Designing a nanobody against a PilZ domain-containing protein

How does a binder cover a surface where greasy side chains, charges and backbone groups lie side by side? Nonpolar atoms gain from leaving water, but polar ones need a new partner when they do. That is the problem at this site, built largely of strands and loops, on a PilZ domain-containing protein from Pseudomonadota.

Target sequence: MSHADHPAYCPPSYPSDRRSAVRSRIHLSVSLITPAGDLHAATLTNISSLGFRIRSEYGVTLGRFLSLDIPQLTRYSGWVAWSYSDEFGLDVANPIPQKVIDHILALAAVKA

Starting nanobody: QVQLVESGGGLVQAGGSLRLSCTASGYSVSNLPIAWYRQAPGKERELVAAIDRDGITDYADSVKGRFTISRDNTKNTVSLQMDSLKPEDTAVYYCNARLLRRGSSDADRFWGQGTQVTVSS

Computed backbone of the complex, before any changes:
Amino acid sequence: MSHADHPAYCPPSYPSDRRSAVRSRIHLSVSLITPAGDLHAATLTNISSLGFRIRSEYGVTLGRFLSLDIPQLTRYSGWVAWSYSDEFGLDVANPIPQKVIDHILALAAVKA
Amino acid sequence: QVQLVESGGGLVQAGGSLRLSCTASGYSVSNLPIAWYRQAPGKERELVAAIDRDGITDYADSVKGRFTISRDNTKNTVSLQMDSLKPEDTAVYYCNARLLRRGSSDADRFWGQGTQVTVSS
Repeated sequence: MSHADHPAYCPPSYPSDRRSAVRSRIHLSVSLITPAGDLHAATLTNISSLGFRIRSEYGVTLGRFLSLDIPQLTRYSGWVAWSYSDEFGLDVANPIPQKVIDHILALAAVKA
Repeated sequence: QVQLVESGGGLVQAGGSLRLSCTASGYSVSNLPIAWYRQAPGKERELVAAIDRDGITDYADSVKGRFTISRDNTKNTVSLQMDSLKPEDTAVYYCNARLLRRGSSDADRFWGQGTQVTVSS
């Protein structure tokens, strides 16, 4: 299934073809930042160019902005796209370059 | 079926203004995150402005203070007011919405067909 319901206007997925972004498993401690500036602990469990899968006890609300702070790197802003149990998906505003994804994966491997 | 239709694009002189509109059919925009993206020839598509379900807005640094995103739930539209336009704002502007769902890891994204904005110097 394509990532968009518009076959003629399916945007390119970096670095994937027309189907979906490549997802990588990860385990990395991160912080969630609400628009009000509140911080909440979380764990990054999956990463792709289009977003993150995150585990946290913080109760997210679908469709709200939320920022993800990755220690020693940077902050990513996005929207809560789905939630289930103690996990949720955060869609990032701009696709994450593969070199940056590789760097994040390397950070998680060193910290483990 | 959800359809997004952009309008309001055109040719304008630098320093001028345009107002883009994105109207949804087949679904309400009232509780959805809606965003405007743009793509200039030879460049990656980039976020311009976004509004979340609670009306909190976010903007690309290059447009802060010049562009304003707003939602009108009575017209099922999201608008982008673009003031103090510059030639580097020349691009096709796309409206983007996504369906929110529970109990799934998949995402549904919807794009309009785009509206051209051309800013002459």

All structures and binding changes here are computed predictions, not experimental observations. Numbering is sequential along each chain rather than by an antibody scheme. Substitutions are always in the binder, either in its framework or in its three binding loops, CDR1 to CDR3. Each round builds on the best design so far and is compared with it.

1. Is the variant with R98V and S105P, both in CDR3, predicted to bind the target more strongly? Prediction: No, it appears to bind far more weakly, and the starting design stays. Originally, R98 forms a salt bridge with target D91, and the backbone of S105 hydrogen-bonds to target W82. Valine has no charge and proline restricts the backbone, so either could be costly, but the variant cannot be placed reliably on the target.

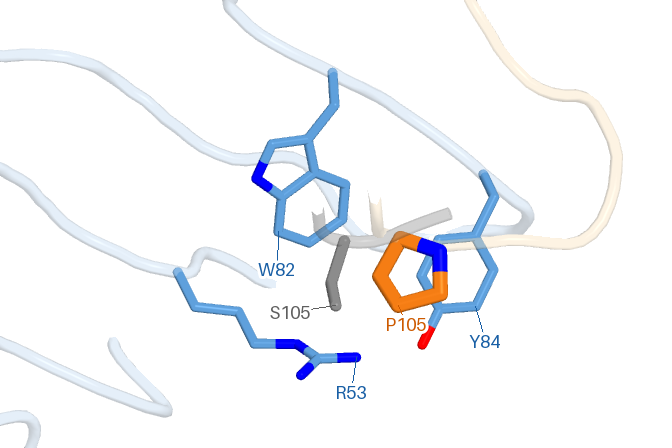
S105P near target R53, W82 and Y84, with the old side chain gray, the new one orange and target residues blue. Only one of the repeated predictions is pictured each time, with dashes for its possible hydrogen bonds; the text counts only contacts that most of the models share.

2. What do I34M in CDR1, I56G in CDR2 and L100F in CDR3 do to affinity? Prediction: They raise it, and all three carry forward. Where leucine touches target L62, G63 and A81, F100 reaches target G63, W79, A81 and D91 in a shifted pose. M34 makes no steady contact, and G56 gives up target F65. The new aromatic ring beside tryptophan is therefore the likeliest contributor, though it is not tested alone.

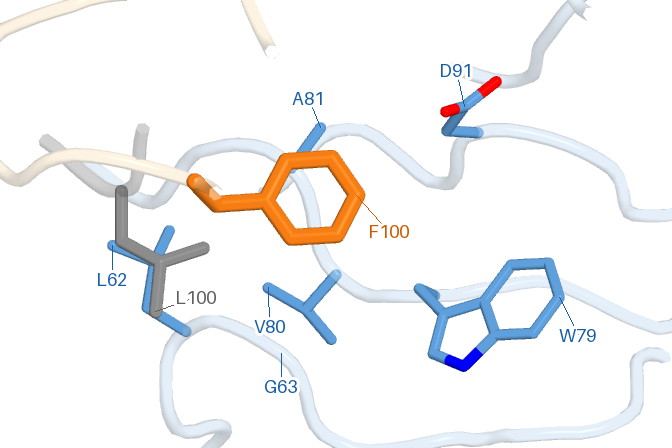
L100F among target L62, G63, W79, V80, A81 and D91.

3. In what direction, if any, would R98V and D106G in CDR3 move binding? Prediction: Downward, so neither is kept. V98 still rests against target W79 but cannot pair with target D91, and as the binder shifts, its R109 loses a salt bridge to that same aspartate. Position 106 has no steady contact before or after. Losing both charge pairs plausibly explains the decline.

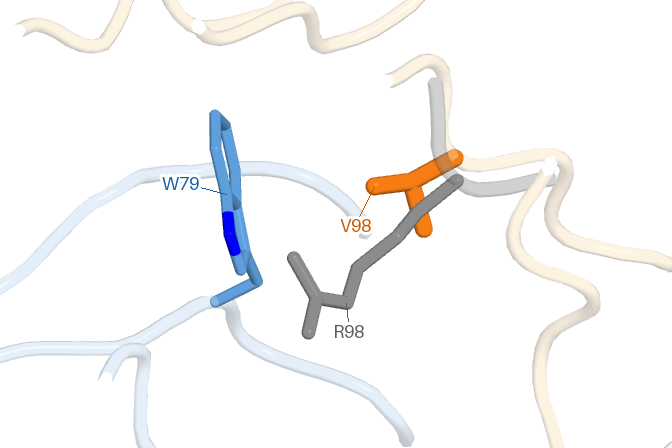
R98V beside target W79, with the old binder laid onto the new pose.

4. Is the variant with P33K in CDR1 and S104N and D106Y in CDR3 predicted to bind more strongly? Prediction: No, it appears far weaker and is dropped. K33 keeps proline's contact with target W79 but loses target G63, while position 104 stays marginal. Y106 gains target L50, G51 and D91, yet the pose moves and binder A50 and D52 lose their packing against target F65 and R64, respectively. New contacts apparently need not repay those they displace.

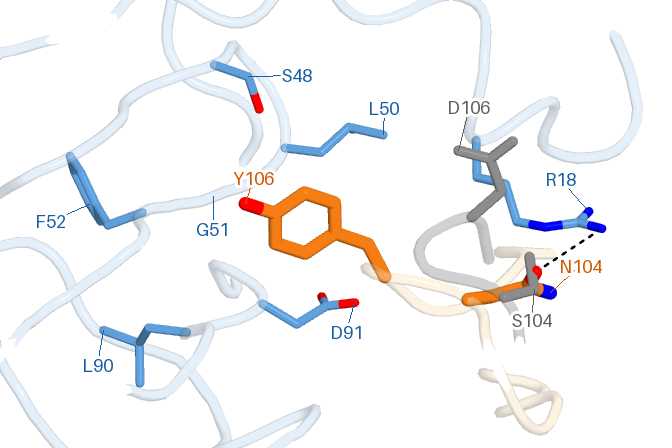
D106Y and S104N with target residues including L50, G51 and D91, the old binder laid onto the new pose.

5. What do R53E and D58I in CDR2 do to affinity? Prediction: They lower it and are discarded. D58 touches target F65, hydrogen-bonds to target S67 and pairs with target R75, whereas isoleucine keeps only the first of these. Position 53 grazes target L62 and G63 with either charge. The pair may surrender polar bonds without gaining enough packing in return.

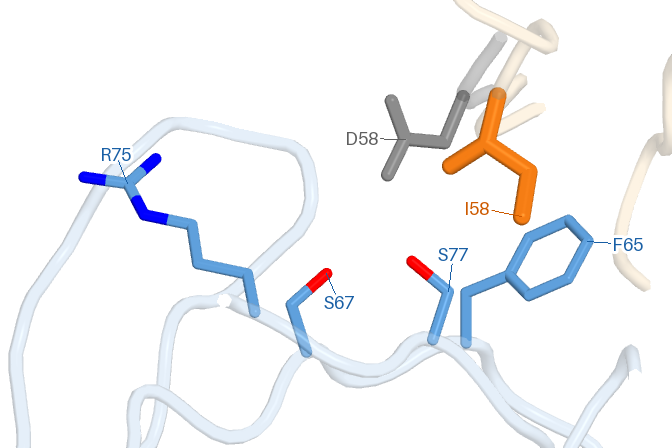
D58I near target F65, S67, R75 and S77.

6. Which way, if any, would P33Y in CDR1 with A50V and Y59E in CDR2 move binding? Prediction: Sharply downward, so the best design so far stands. P33 lies against target G63 and W79, A50 meets target F65, and Y59 only brushes target R75. Larger side chains at 33 and 50 might crowd the interface, but there is no dependable pose to confirm this.

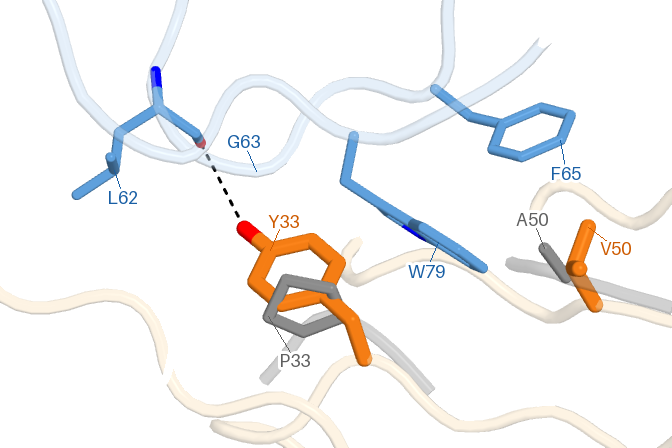
P33Y and A50V with target L62, G63, F65 and W79.

7. Is the variant with P33F, Y59K and S104Y, one in each loop, predicted to bind more strongly? Prediction: No, it appears much weaker and is set aside. Of the replaced residues, only P33 is well seated, on target G63 and W79; Y59 and S104 make glancing contact. A second aromatic ring at 33 invites suspicion, but the variant's placement is too uncertain to identify a cause.

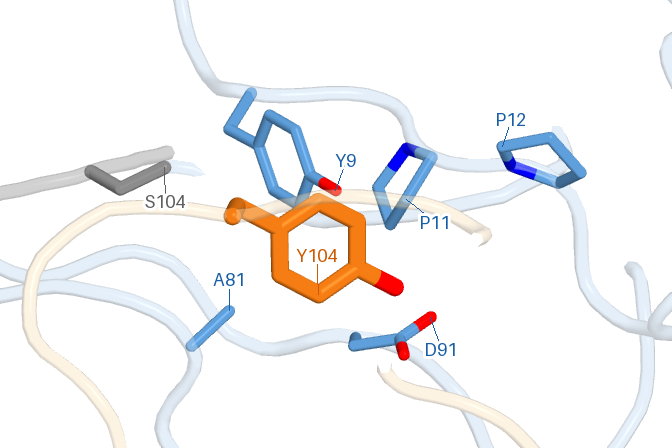
S104Y near target Y9, P11, P12, A81 and D91, with the variant laid onto the earlier design's pose.

8. What do D58F in CDR2 and A107I in CDR3 do to affinity? Prediction: They raise it, and both are kept. F58 gives up the bonds to target S67 and R75 while staying against target F65. I107 reaches target A81 and D91, where alanine has no steady contact. An aromatic ring may suit its phenylalanine neighbor better than the isoleucine of round 5, or the added reach at 107 may supply the gain.

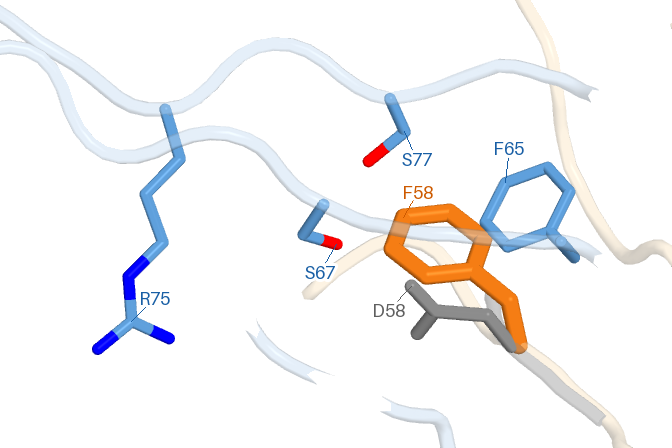
D58F beside target F65, S67, R75 and S77.

9. In what direction would P33Q in CDR1 with R53F and F58H in CDR2 move binding? Prediction: No direction; it stays about level, and none is adopted. Q33 retains target W79, F53 settles against target G63, and H58 retains target F65. In the shifted pose, binder A50 trades target F65 for W79, and binder D52 gains a hydrogen bond to that tryptophan. Gains and losses seem to balance.

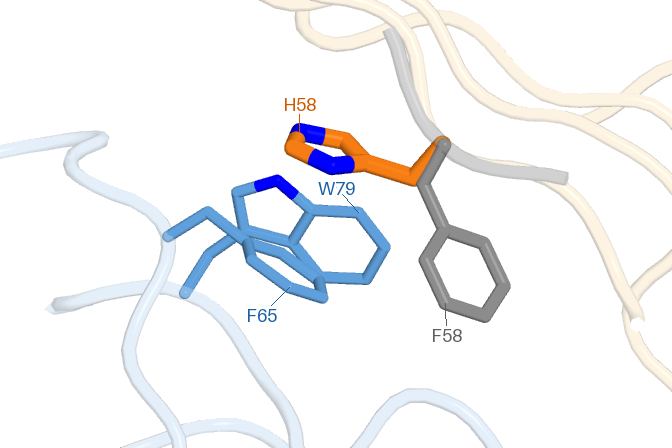
F58H with target F65 and W79, the old binder laid onto the new pose.

10. Is the variant with A50L in CDR2 and S105I and R109N in CDR3 predicted to bind more strongly? Prediction: No, it appears far weaker and is not kept. Three contacts are at stake: A50 with target F65, S105 with target W82, and the salt bridge from R109 to target D91. Added bulk or lost charge could be responsible, but no trustworthy pose emerges.

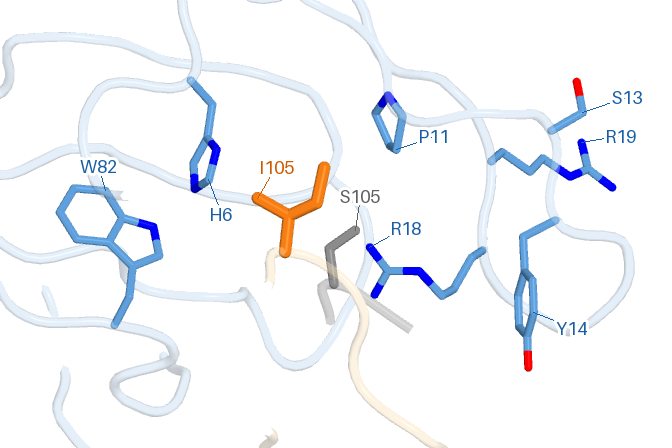
S105I amid target residues including Y14, R18, R19 and W82.

11. What do P33G in CDR1 and R98Q and R101Y in CDR3 do to affinity? Prediction: They raise it, and all three join the best design so far. G33 now only skims target W79, and position 101 still just grazes target L62. Q98 stays on target W79 but loses arginine's bonds to target D91 and V92. The binder shifts, bringing its A50 onto the tryptophan. The contacts do not readily explain the gain, but a salt bridge from 98 appears dispensable here.

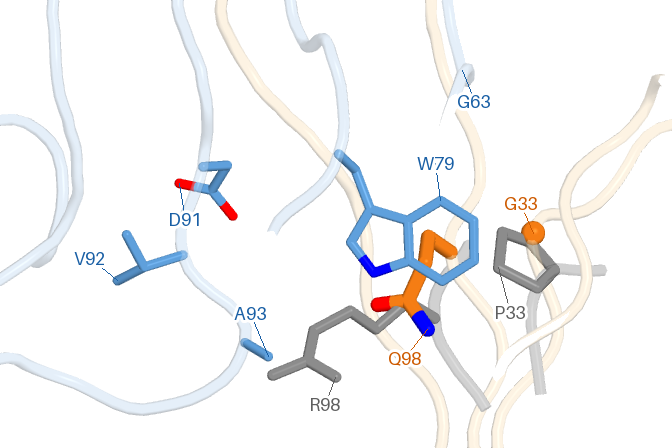
R98Q and P33G with target G63, W79, D91, V92 and A93.

12. Which way would G33S, A50S and D106K, one in each loop, move binding? Prediction: Steeply downward, so all are dropped. S33 gains a hydrogen bond to the backbone of target G63, but S50 loses target W79. D106, which by now pairs with target R19, becomes a lysine with no steady partner. A hydroxyl among aromatic rings and a reversed charge are both plausible costs.

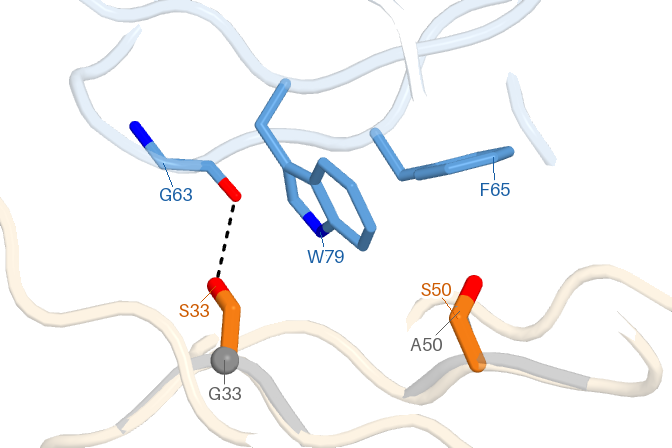
A50S and G33S near target G63, F65 and W79, with the old binder laid onto the new pose.

13. Is the variant with I51L in CDR2 and D106G and D108T in CDR3 predicted to bind more strongly? Prediction: No, it appears comparable and is not adopted. All three new residues touch the target only lightly. The salt bridge from D106 to target R19 disappears, while binder D54 gains a hydrogen bond to target T61. That bridge seems replaceable, so its loss alone probably does not explain round 12.

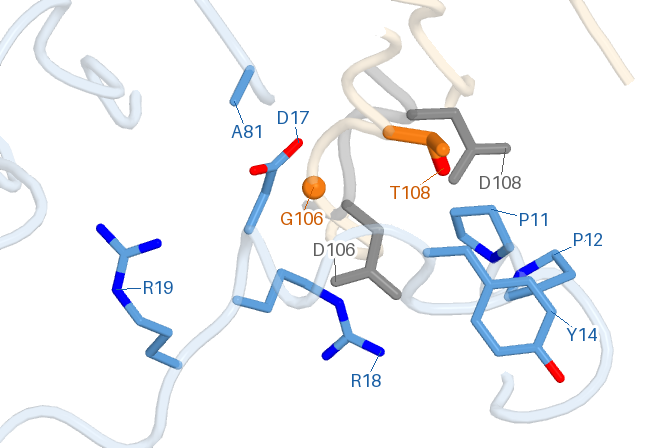
D108T and D106G near target residues including Y14, R19 and A81.

14. What do F58L in CDR2 and S105P and D108P in CDR3 do to affinity? Prediction: They lower it greatly and are rejected. Locally, little changes: L58 still meets target F65 and S77, P105 still meets target W82, and 108 remains unengaged. However, binder L47 leaves target F65 and binder I107 leaves target D91. Two prolines may reshape the loop, and losing the ring at 58 may add to the cost.

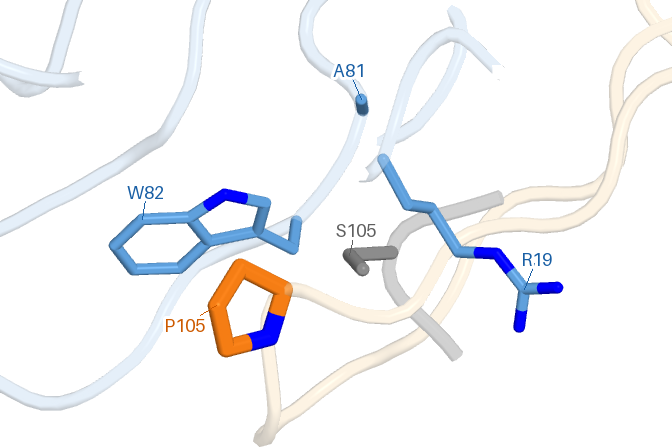
S105P beside target R19, A81 and W82.

15. In what direction would D52E and R53G in CDR2 with R109Q in CDR3 move binding? Prediction: Far downward, and none is kept. E52 preserves aspartate's contacts and adds target W79 and a salt bridge to target R64. But G53 loses a hydrogen bond to the backbone of target L62, and Q109 trades its bridge to target D91 for contact with target A93. Framework Y37 also loses its hydrogen bond to that alanine. These losses seem to outweigh the new charge pair.

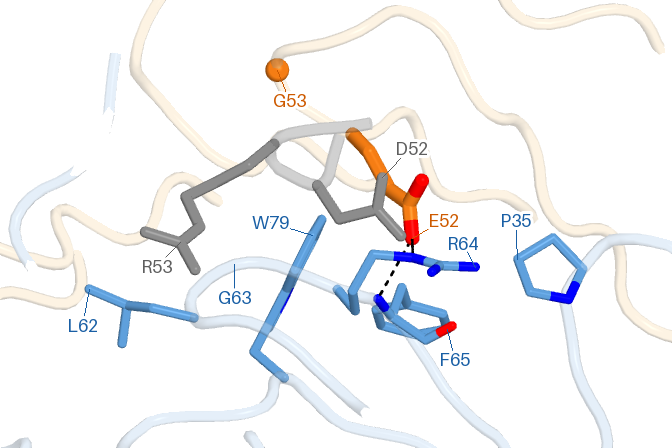
D52E and R53G with target P35, L62, G63, R64, F65 and W79.

16. Is the variant with T57V in CDR2 and F100T and D108S in CDR3 predicted to bind more strongly? Prediction: No, it appears weaker and is left behind. F100 spans target L62, G63 and W79, whereas the smaller threonine reaches only the leucine. Positions 57 and 108 contribute little contact in either form, which points to the missing ring as the probable cause.

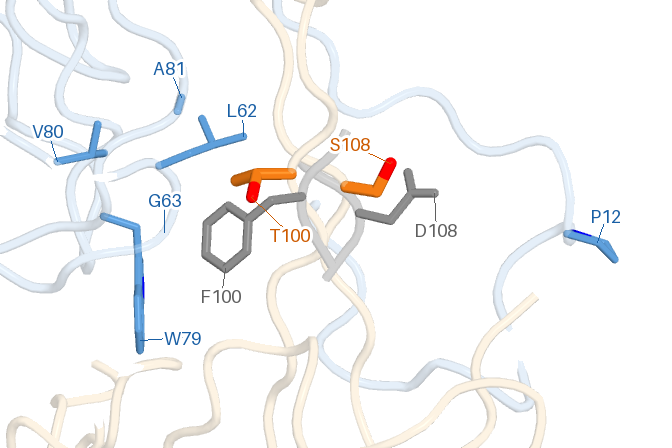
F100T and D108S with target P12, L62, G63, W79, V80 and A81.

17. What do G33S in CDR1 and F100W and R109K in CDR3 do to affinity? Prediction: They lower it sharply and are not retained. S33 again bonds to the backbone of target G63, and W100 keeps phenylalanine's partners. K109, though still positive, loses target D91, and binder A50 and S105 slip off target W79 and W82, respectively. Lysine may lack arginine's reach, or the other substitutions may displace the binder.

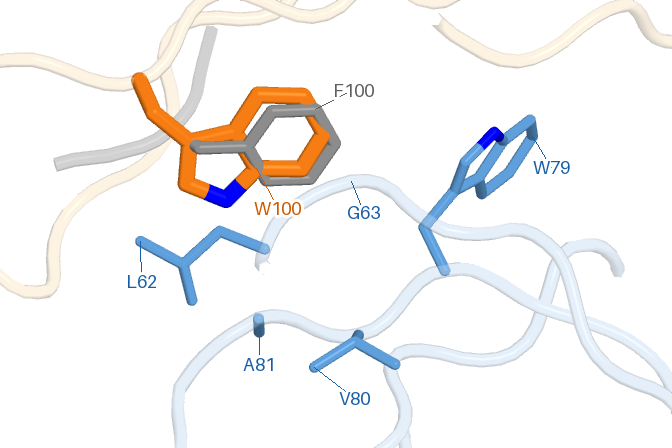
F100W among target L62, G63, W79, V80 and A81.

The best design overall comes from round 11 and is predicted to bind far better than the start, with a confidently modelled interface. It carries P33G, I34M, I56G, D58F, R98Q, L100F, R101Y and A107I.

Final sequence: QVQLVESGGGLVQAGGSLRLSCTASGYSVSNLGMAWYRQAPGKERELVAAIDRDGGTFYADSVKGRFTISRDNTKNTVSLQMDSLKPEDTAVYYCNAQLFYRGSSDIDRFWGQGTQVTVSS

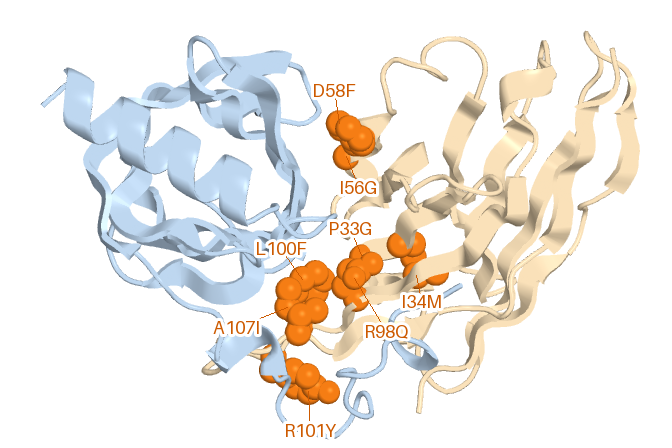
The whole final complex, with the target pale blue, the binder pale orange and side chains that differ from the start as orange spheres.

The predictions favor close coverage of the target's aromatic pair, F65 and W79. Binder L47, a small nonpolar A50 and an aromatic F58 gather around the first, while A50, Q98 and F100 meet the second. Nearby, a hydrophobic I107 lies on target A81 and D91, and a small S105 on target W82.

Polar partners complete the favored interface. Binder R109 pairs with target D91, binder D54 with target R64, and binder Y37, D52 and R53 hydrogen-bond to the target's backbone. Salt bridges from binder positions 98 and 106 look more negotiable.

Because every round combines substitutions, advice on single positions remains an inference. With that caution, the predictions favor glycine at binder position 33, alanine at 50, phenylalanine at 58 and 100, and arginine at 109. They disfavor aromatic residues, lysine or serine at 33, aliphatic replacements at 58, valine at 98, and proline or isoleucine at 105.